Biochemist: The target is the symmetrical bis(5'-nucleosyl)-tetraphosphatase from Gammaproteobacteria: MINWLREQPLLIHNEQLNFVMTHAGISPDWDLATAKACANEVENVLRHGNYLYLIENMYSEQPDRWSPNLQGLDRLRYIVNAFTRMRFCYWDHRLDFACKLPIKDAPKNLAPWFSLDNPLYQTENLVFGHWASLVDETTPPNIYALDTGCVWNNRLTMLRWEDKQYFTQSAVKITVIFKGGYHAG

The starting design is a minibinder: MIYFQLTFKDDEILSDDEFNQIINRIRELMERVASEFSDEEREILEQMFRQQALNIFFDQLRKRAKRRRQ

The two are predicted to dock like this:
């Protein structure tokens, strides 16, 4: 399993269909070139570098603020956290990992990452998940939240890109697979 | 084109065998669902699955590290 995981992307940019996909989003401090370079740094460590050092030491909620001068493990930790854990940010761009409230109930010093002042959030079609409760909320037109909790709530949400139509398919078979082994189909 | 996203519950910690078993079950379901999709759509779905498997793995590493610190 781990050798297969080492080859997987953190960011997908499909230029023909004009979208960028990450698990949680793109840091409020990054333009697209920076986001791609940061994803590539982690991907290269997983493929070619000391990937065990990263894996054994990547856990931390610090640093929570981007700097171009971040180096070493701190830099890799920020990058992984931004791509995989981001929901709310402080208005000064610090990442928050604690708030799990709906947007309407969140403290006023927190905002959704895509609400911060980053030109990327207005110029690119961004596709992401991680934040399952967001799927029923209104987002900007170019911000596509696709996580319906398929693994645990038995729904698979799908987006047809050509007309931007959402549809939901029952994932009851996925739930059965997780509870009782293989589903014969 | 079809997009989807996977998330595990926050407090679930999996062994490596449990993780592999779940990932393989999801792959099998995706292959059944994708049987009616074009080759281009199937490639995009495979990229999405690969990305999400890595993200789930990182989440498991964080949960394991958090438990060790308690």
């Amino acid at each position: 399993m781990i050798n297969w995981l080492r080859e997987q992307p953190l960011l997908i940019h499909n230029e023909q269909l004009n979208f960028v996909m990450t698990h949680a989003g793109i840091s409020p401090d990054w333009d697209l070139a920076t986001a791609k370079a940061c994803a590539n740094e982690v991907e290269n460590v997983l493929r070619h570098g000391n990937y065990l050092y990263l894996i054994e030491n990547m856990y931390s909620e610090q640093p929570d603020r981007w700097s171009p001068n971040l180096q070493g493990l701190d830099r890799l930790r920020y990058i992984v956290n931004a791509f995989t854990r981001m929901r709310f940010c402080y208005w000064d761009h610090r990442l928050d990992f604690a708030c799990k409230l709906p947007i309407k109930d969140a403290p006023k010093n927190l905002a959704p990452w895509f609400s911060l002042d980053n030109p990327l959030y207005q110029t690119e079609n961004l596709v992401f998940g991680h934040w399952a409760s967001l799927v029923d909320e209104t987002t900007p037109p170019n911000i596509y939240a696709l996580d319906t909790g398929c693994v645990w709530n038995n729904r698979l949400t799908m987006l047809r890109w050509e007309d931007k139509q959402y549809f939901t398919q029952s994932a009851v078979k996925i739930t059965v697979i997780f509870k009782g082994g293989y589903h014969a189909g | 084109m079809i997009y989807f996203q996977l998330t595990f519950k926050d407090d679930e910690i999996l062994s490596d065998d449990e993780f592999n078993q779940i990932i393989n079950r999801i792959r099998e379901l995706m292959e059944r669902v994708a049987s009616e999709f074009s080759d281009e759509e199937r490639e995009i779905l495979e990229q999405m699955f690969r990305q999400q498997a890595l993200n789930i793995f990182f989440d498991q590493l964080r949960k394991r590290a958090k438990r060790r610190r308690q």

Structural biologist: All structures and changes in binding here are computed predictions, not laboratory measurements.

Biochemist: What does Gln5→Ala/Phe8→Trp do in the binder's N-terminal loop?

Structural biologist: Gln5 hydrogen-bonds to target His23 and lies against Gly129 and Asp147, while Phe8 grazes target Val151 and Trp152. Predicted binding is essentially unchanged. The variant's placement is too uncertain to interpret, and the starting design remains the template for further replacements.

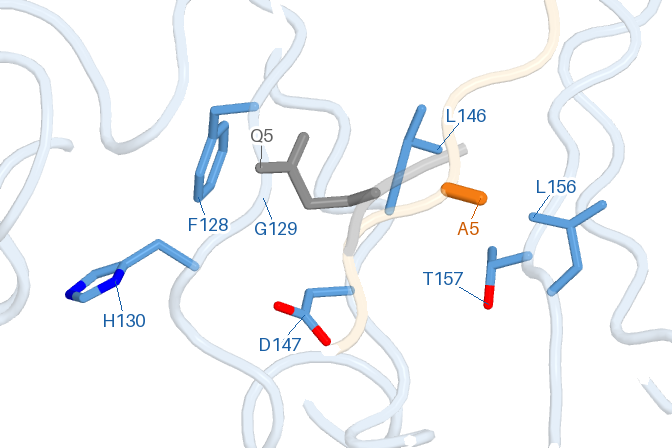
Gln5→Ala near target Gly129 and Asp147, with the old side chain gray, the new one orange and target residues blue. The close-ups each come from a single predicted structure, whose polar contacts are dashed; some don't hold up in repeat predictions, and the text doesn't count them.

Biochemist: And Met1→Leu/Thr7→Val, in the same loop?

Structural biologist: Met1 rests on target Leu17, Phe19 and Trp161, and Thr7 hydrogen-bonds to target Asp147. This ranks about the same, so the template stays. Again, no reliable pose emerges.

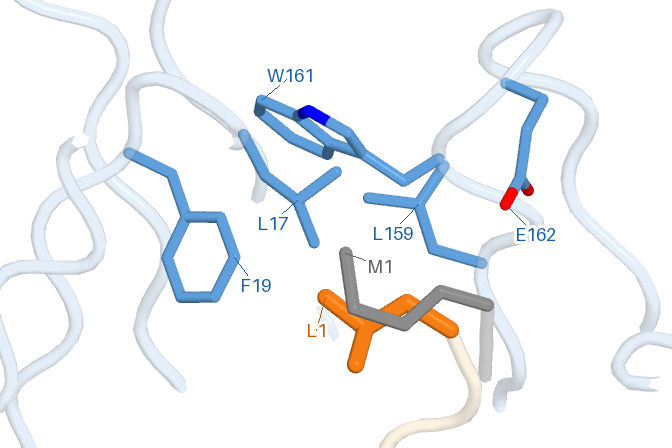
Met1→Leu beside target Leu17, Phe19 and Trp161.

Biochemist: What about Arg32→Glu/Gln51→Met, one in each helix?

Structural biologist: Arg32 has no lasting contact. Gln51, in the second helix, sits against target Pro9, Leu10, Ile12 and Thr22, hydrogen-bonding to the backbone of Leu10 and Met21. The pair ranks far better and becomes the template. The binder shifts, with Met51 packing into the same site and against target Met21, while Glu32 only brushes target Gln169. A nonpolar side chain probably suits this largely hydrophobic patch, though either replacement could contribute.

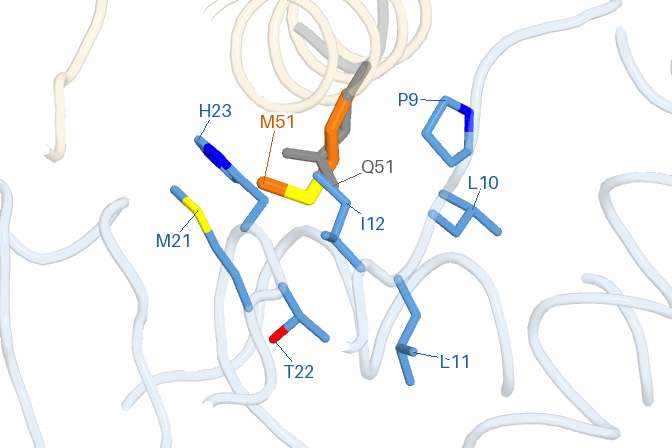
Gln51→Met among target Pro9, Leu10, Ile12, Met21 and Thr22.

Biochemist: How does Leu6→Phe/Ile22→Val fare?

Structural biologist: Leu6 in the loop touches target Ile174, and Ile22 in the first helix touches target Trp152. Predicted affinity increases, and both replacements carry forward. Phe6 now meets target Val151, Val22 loses steady contact, and binder Met1 and Phe4 gain packing on target Trp161 and Leu156. The loop may be better seated overall.

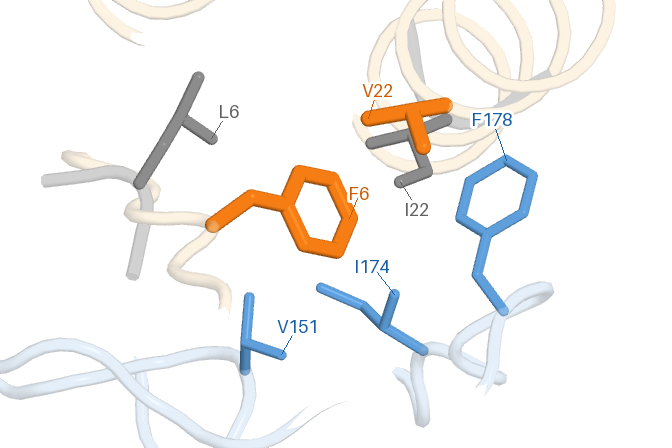
Leu6→Phe/Ile22→Val near target Val151, Ile174 and Phe178, with the old binder superposed on the new pose.

Biochemist: Next is Ile23→Met/Phe57→Leu. What do those residues touch?

Structural biologist: Ile23 covers target Met1 and Trp4, and Phe57, in the second helix, covers target Ile2, Leu5 and Ile55. The variant scores far below the template. Met23 finds no stable partner, and Leu57 reaches only Leu5. Both replacements are hydrophobic, so shape and reach probably matter around the target's N-terminus.

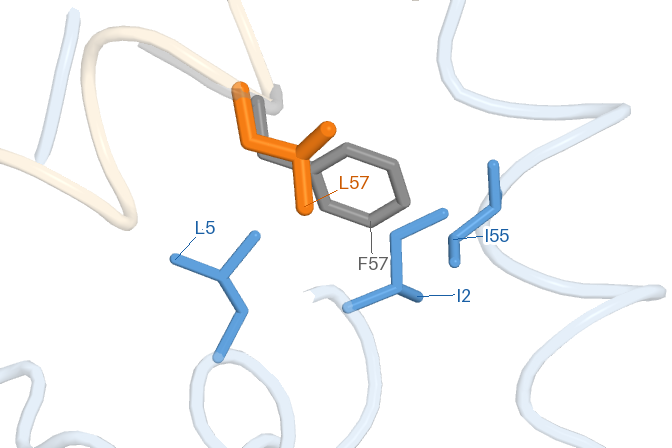
Phe57→Leu beside target Ile2, Leu5 and Ile55.

Biochemist: What happens with Met1→Phe/Leu14→Val?

Structural biologist: Met1 now lies on target Phe19, Val127 and Trp161, while Leu14, also in a loop, has no regular partner. Predicted binding is sharply reduced, and the template stands. Phe1 keeps those neighbors and adds a backbone hydrogen bond to target Leu159, and Val14 still has no partner. Farther off, binder Asn55 loses its hydrogen bond to target His23 and binder Phe57 leaves target Ile55, so the cost may lie there.

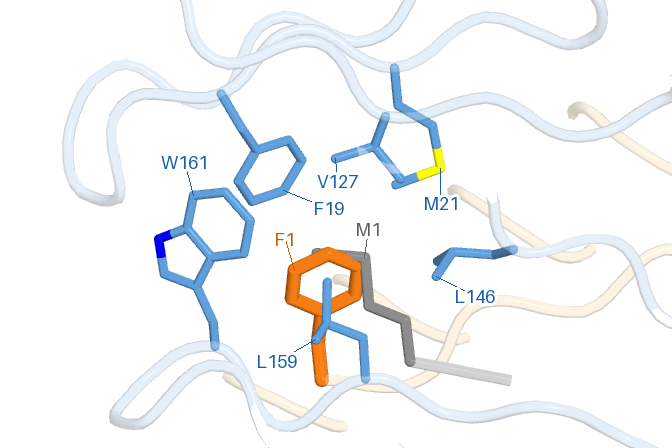
Met1→Phe among target Phe19, Val127, Leu159 and Trp161.

Biochemist: And Tyr3→Thr/Arg62→Leu?

Structural biologist: Tyr3 contacts target Leu146 and Asp147. Arg62, in the second helix, lies along target Tyr59 and Arg85, close to a like charge. This step ranks worse and is dropped. Thr3 makes a backbone hydrogen bond to target Leu159 but loses the packing, perhaps because it is too small. Leu62 keeps both neighbors and adds target Ser60, while binder Asn55 again loses its bond to His23.

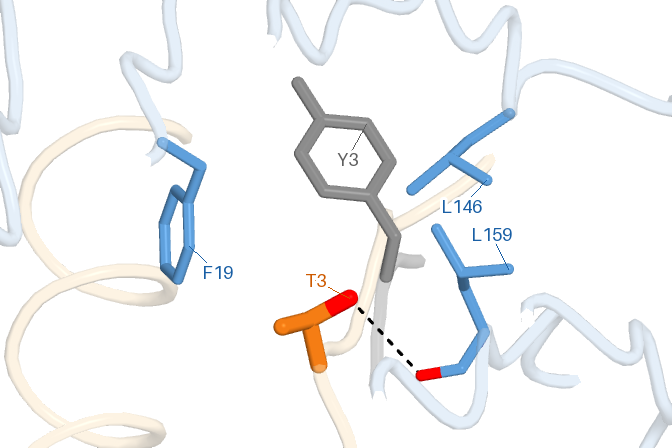
Tyr3→Thr near target Phe19, Leu146 and Leu159, with the old binder superposed on the new pose.

Biochemist: What about Ile2→Phe/Tyr3→Leu?

Structural biologist: Ile2 rests on target Met158, and Tyr3 on target Leu146 and Asp147. The pair is predicted to stabilize the complex, giving a new template. In a shifted pose, Phe2 lies against target Arg160 and Phe167. Leu3 tucks among target Phe19, Met21, Val127 and Trp161, where binder Met1 gives up packing, and bonds backbone to backbone with target Leu159. Thr3 makes that bond too, so the added hydrophobic packing is the likelier advantage.

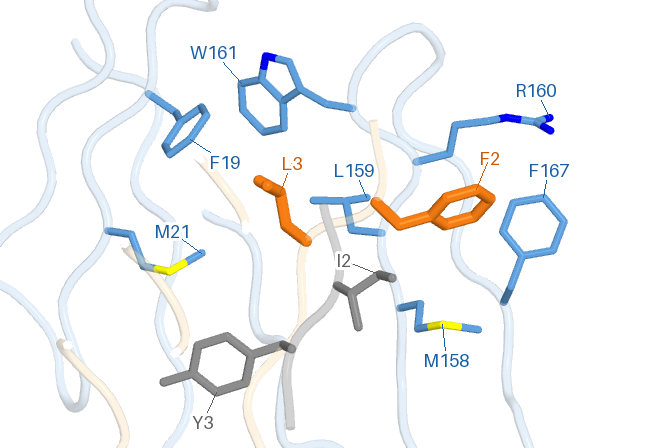
Ile2→Phe/Tyr3→Leu near target Phe19, Met21, Arg160, Trp161 and Phe167, with the old binder superposed on the new pose.

Biochemist: In the second helix, what does Arg50→Asn/Phe58→Tyr do?

Structural biologist: Arg50 hydrogen-bonds to target Gln8 and the Glu7 backbone, and packs against Gln8 and Pro9. Phe58 sits among target Leu10, Leu46, Met58 and Val80. Predicted affinity decreases steeply, so neither replacement stays. Asn50 keeps Gln8 and meets target Trp4, but loses Glu7 and Pro9. Tyr58 loses Val80, and its hydroxyl may be poorly accommodated in so nonpolar a pocket.

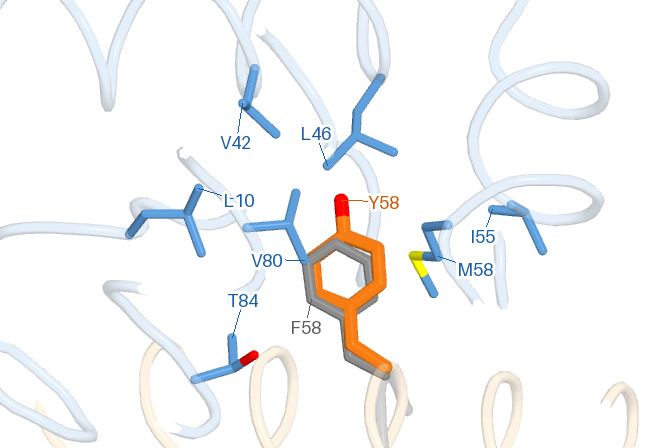
Phe58→Tyr among target Leu10, Leu46, Met58 and Val80.

Biochemist: And Ile23→Leu/Arg50→Leu?

Structural biologist: Ile23 spans target Met1 and Trp4, and Arg50 engages target Glu7, Gln8 and Pro9. This scores below the template and is set aside. Leu23 holds only Trp4. Leu50 touches target Trp4 and Gln8 but cannot replace arginine's hydrogen bonds. Either loss could account for the result.

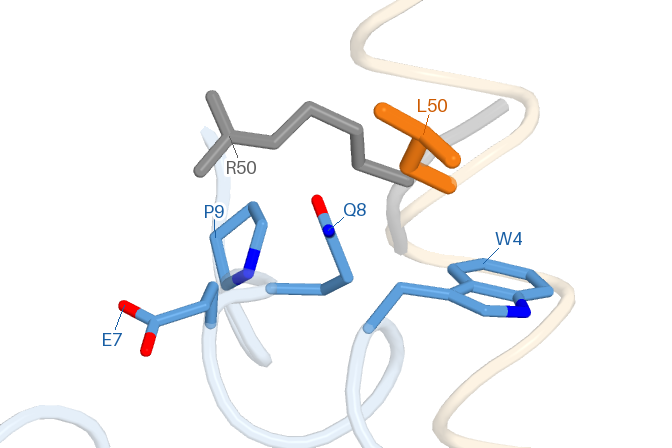
Arg50→Leu beside target Trp4, Glu7, Gln8 and Pro9.

Biochemist: How about Ile26→Phe/Ala65→Ser?

Structural biologist: Ile26, in the first helix, touches target Phe178, and Ala65, in the second, sits against target Tyr59. Predicted binding is reduced, leaving the template as it is. Phe26 switches to target Val151, and Ser65 only skims Tyr59. Serine may suit that ring less well than alanine, though with new packing elsewhere the cause is unclear.

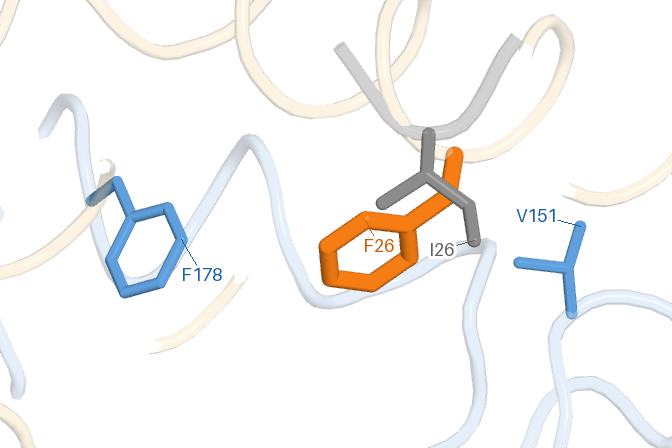
Ile26→Phe near target Val151 and Phe178.

Biochemist: What comes of Arg50→His/Leu61→Trp?

Structural biologist: Arg50 has its contacts with target Glu7, Gln8 and Pro9, and Leu61, along the same helix, meets target Ile55 and Met58. The step is predicted to destabilize the complex strongly and is discarded, despite new salt bridges from binder Asp10 to target Arg87 and Lys100. His50, like the other shorter residues there, loses Glu7 and Pro9. Trp61 gains no partners for its extra bulk and may crowd the site.

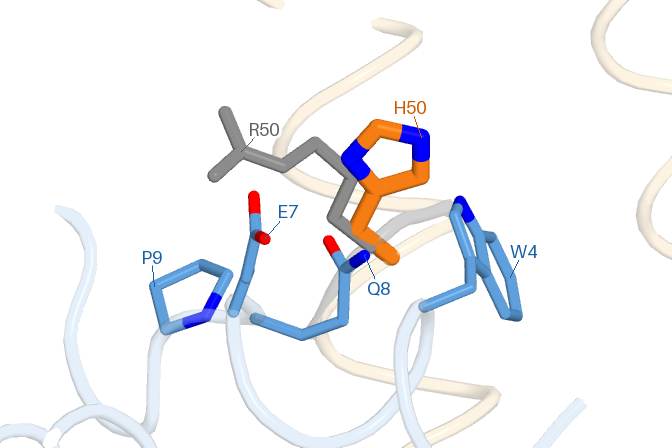
Arg50→His beside target Trp4, Glu7, Gln8 and Pro9.

Biochemist: What about changing charges with Gln5→Arg/Arg62→Glu?

Structural biologist: Gln5 hydrogen-bonds to target His23 and the Thr22 backbone, and Arg62 flanks target Tyr59 and Arg85. The variant ranks worse, so the template holds. Glu62 forms a salt bridge with Arg85, and Arg5 keeps the His23 bond. However, the binder shifts, its Leu3 leaving target Val127 and its Thr7 losing a bond to target Asp147. That rearrangement may outweigh the charge pairing.

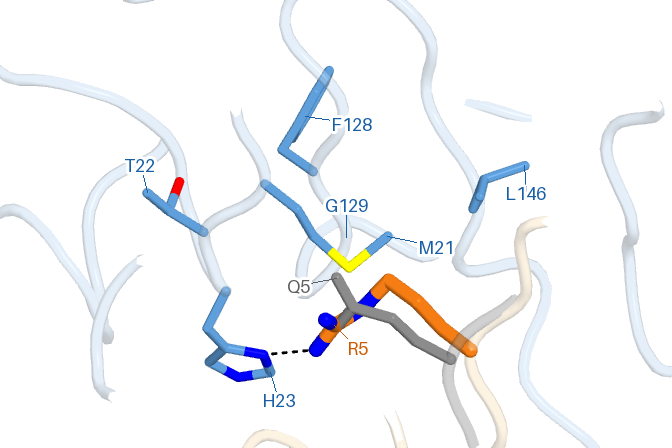
Gln5→Arg near target Thr22, His23, Gly129 and Leu146.

Biochemist: And Phe2→Trp/Gln5→Leu?

Structural biologist: Phe2 lies on target Arg160 and Phe167, and Gln5 bonds to target Thr22 and His23. The two designs score about level, and the template is retained. Trp2 adds target Met158 and Leu159, while Leu5 makes only glancing contacts and binder Gln52 picks up a bond to His23. Gains and losses may cancel, or Gln5's bonds may be dispensable.

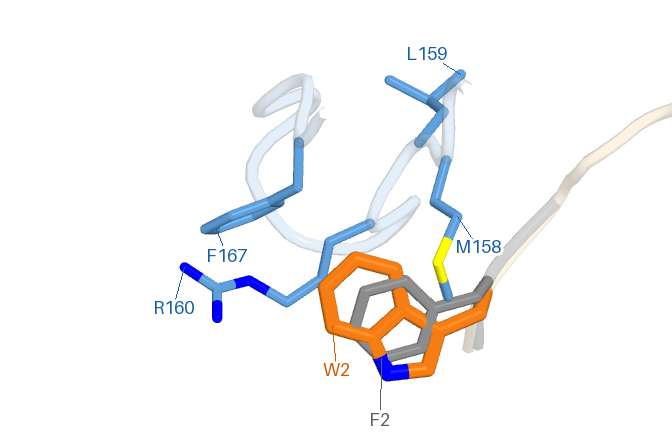
Phe2→Trp beside target Met158, Leu159, Arg160 and Phe167.

Biochemist: What does Phe6→Met/Met48→Ile do?

Structural biologist: In this template Phe6 contacts target Leu156 and Ile174, and Met48, in the second helix, contacts target Met21. Predicted binding is improved, and this becomes the template. Ile48 keeps Met21 and Met6 has no consistent partner, so local contacts don't explain the gain. The helices may settle differently, since binder Ile23 gains target Leu5 and binder Arg27 gains target Trp4.

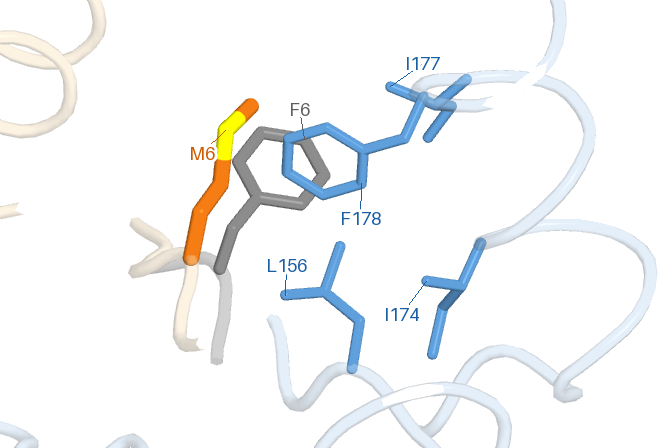
Phe6→Met near target Leu156, Ile174 and Phe178.

Biochemist: How does Lys9→Pro/Arg62→Tyr compare?

Structural biologist: Lys9, in the loop, just reaches target Trp152, and Arg62 adjoins target Tyr59 and Arg85. The pair scores below the template and is not kept. Pro9 packs against target Cys150 and Trp152, and Tyr62 hydrogen-bonds to Arg85. But binder Ile23 loses target Leu5, and binder Arg27 and Met30 lose target Trp4, which may matter more.

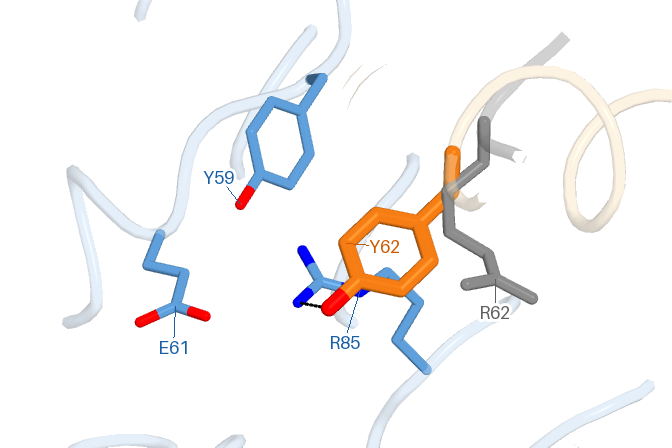
Arg62→Tyr beside target Tyr59, Glu61 and Arg85.

Biochemist: And Met1→Leu/Asn55→Ser?

Structural biologist: Met1 now uses its backbone to hydrogen-bond to target Trp161 and Glu162. Asn55, in the second helix, packs against and hydrogen-bonds to target His23. Predicted affinity decreases, so the template stays. Leu1 preserves the backbone bonds, but Ser55, probably too short, loses the bond to His23. The first helix also loses contacts with target Trp4 and Leu5.

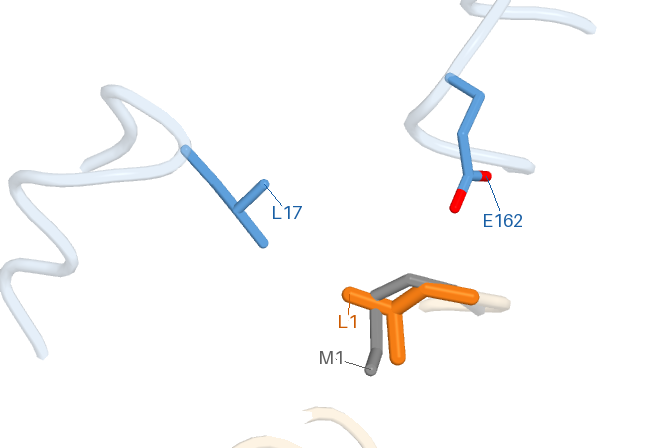
Met1→Leu near target Leu17 and Glu162.

Biochemist: What about Leu29→Thr/Arg62→Tyr?

Structural biologist: Leu29, in the first helix, has no persistent contact here, and Arg62 lies by target Tyr59 and Arg85. This ranks worse and is left out. Thr29 reaches target Ile174, and Tyr62 bonds to target Glu61 and Arg85, yet binder Ile23 and Met30 again lose target Leu5 and Trp4. Removing the apparent repulsion at position 62 never pays off, though it is always paired with another replacement.

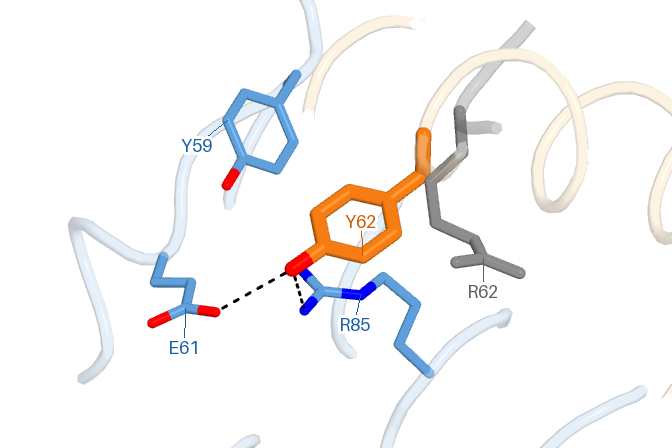
Arg62→Tyr with target Tyr59, Glu61 and Arg85.

Biochemist: Which design comes out best overall?

Structural biologist: The one carrying Ile2→Phe/Tyr3→Leu/Leu6→Met/Ile22→Val/Arg32→Glu/Met48→Ile/Gln51→Met. It ranks far better than the start, and its interface is confidently predicted: MFLFQMTFKDDEILSDDEFNQVINRIRELMEEVASEFSDEEREILEQIFRMQALNIFFDQLRKRAKRRRQ

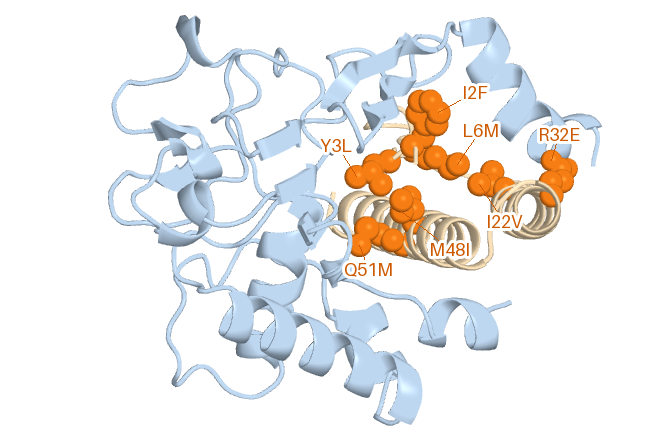
The final complex, with the target pale blue, the binder pale orange and side chains that differ from the start as orange spheres.

Biochemist: So what does this target want from a binder?

Structural biologist: The predictions favor well-fitted hydrophobic side chains, though paired replacements leave individual credit uncertain. In the binder's loop, they favor an aromatic at position 2 against target Arg160 and Phe167, and leucine at 3 against target Phe19, Val127 and Trp161, with backbone bonds to that strand. In the first helix, they favor Ile23 over target Met1, Trp4 and Leu5.

The second helix carries much of the interface. Favored there are Met51 against target Ile12 and Met21, and Phe57, Phe58 and Leu61 on the nonpolar surface around target Leu5, Leu46, Ile55 and Met58. Its preferred polar residues are a long Arg50 by target Gln8 and Pro9, Asn55 bonding to target His23, and Arg62 along target Tyr59.

The predictions argue against shortening binder residues 50, 55 or 57, adding a hydroxyl at 58 or 65, and putting large rings at 1, 26 or 61. They also caution against accepting a new salt bridge or hydrogen bond at the expense of hydrophobic packing elsewhere.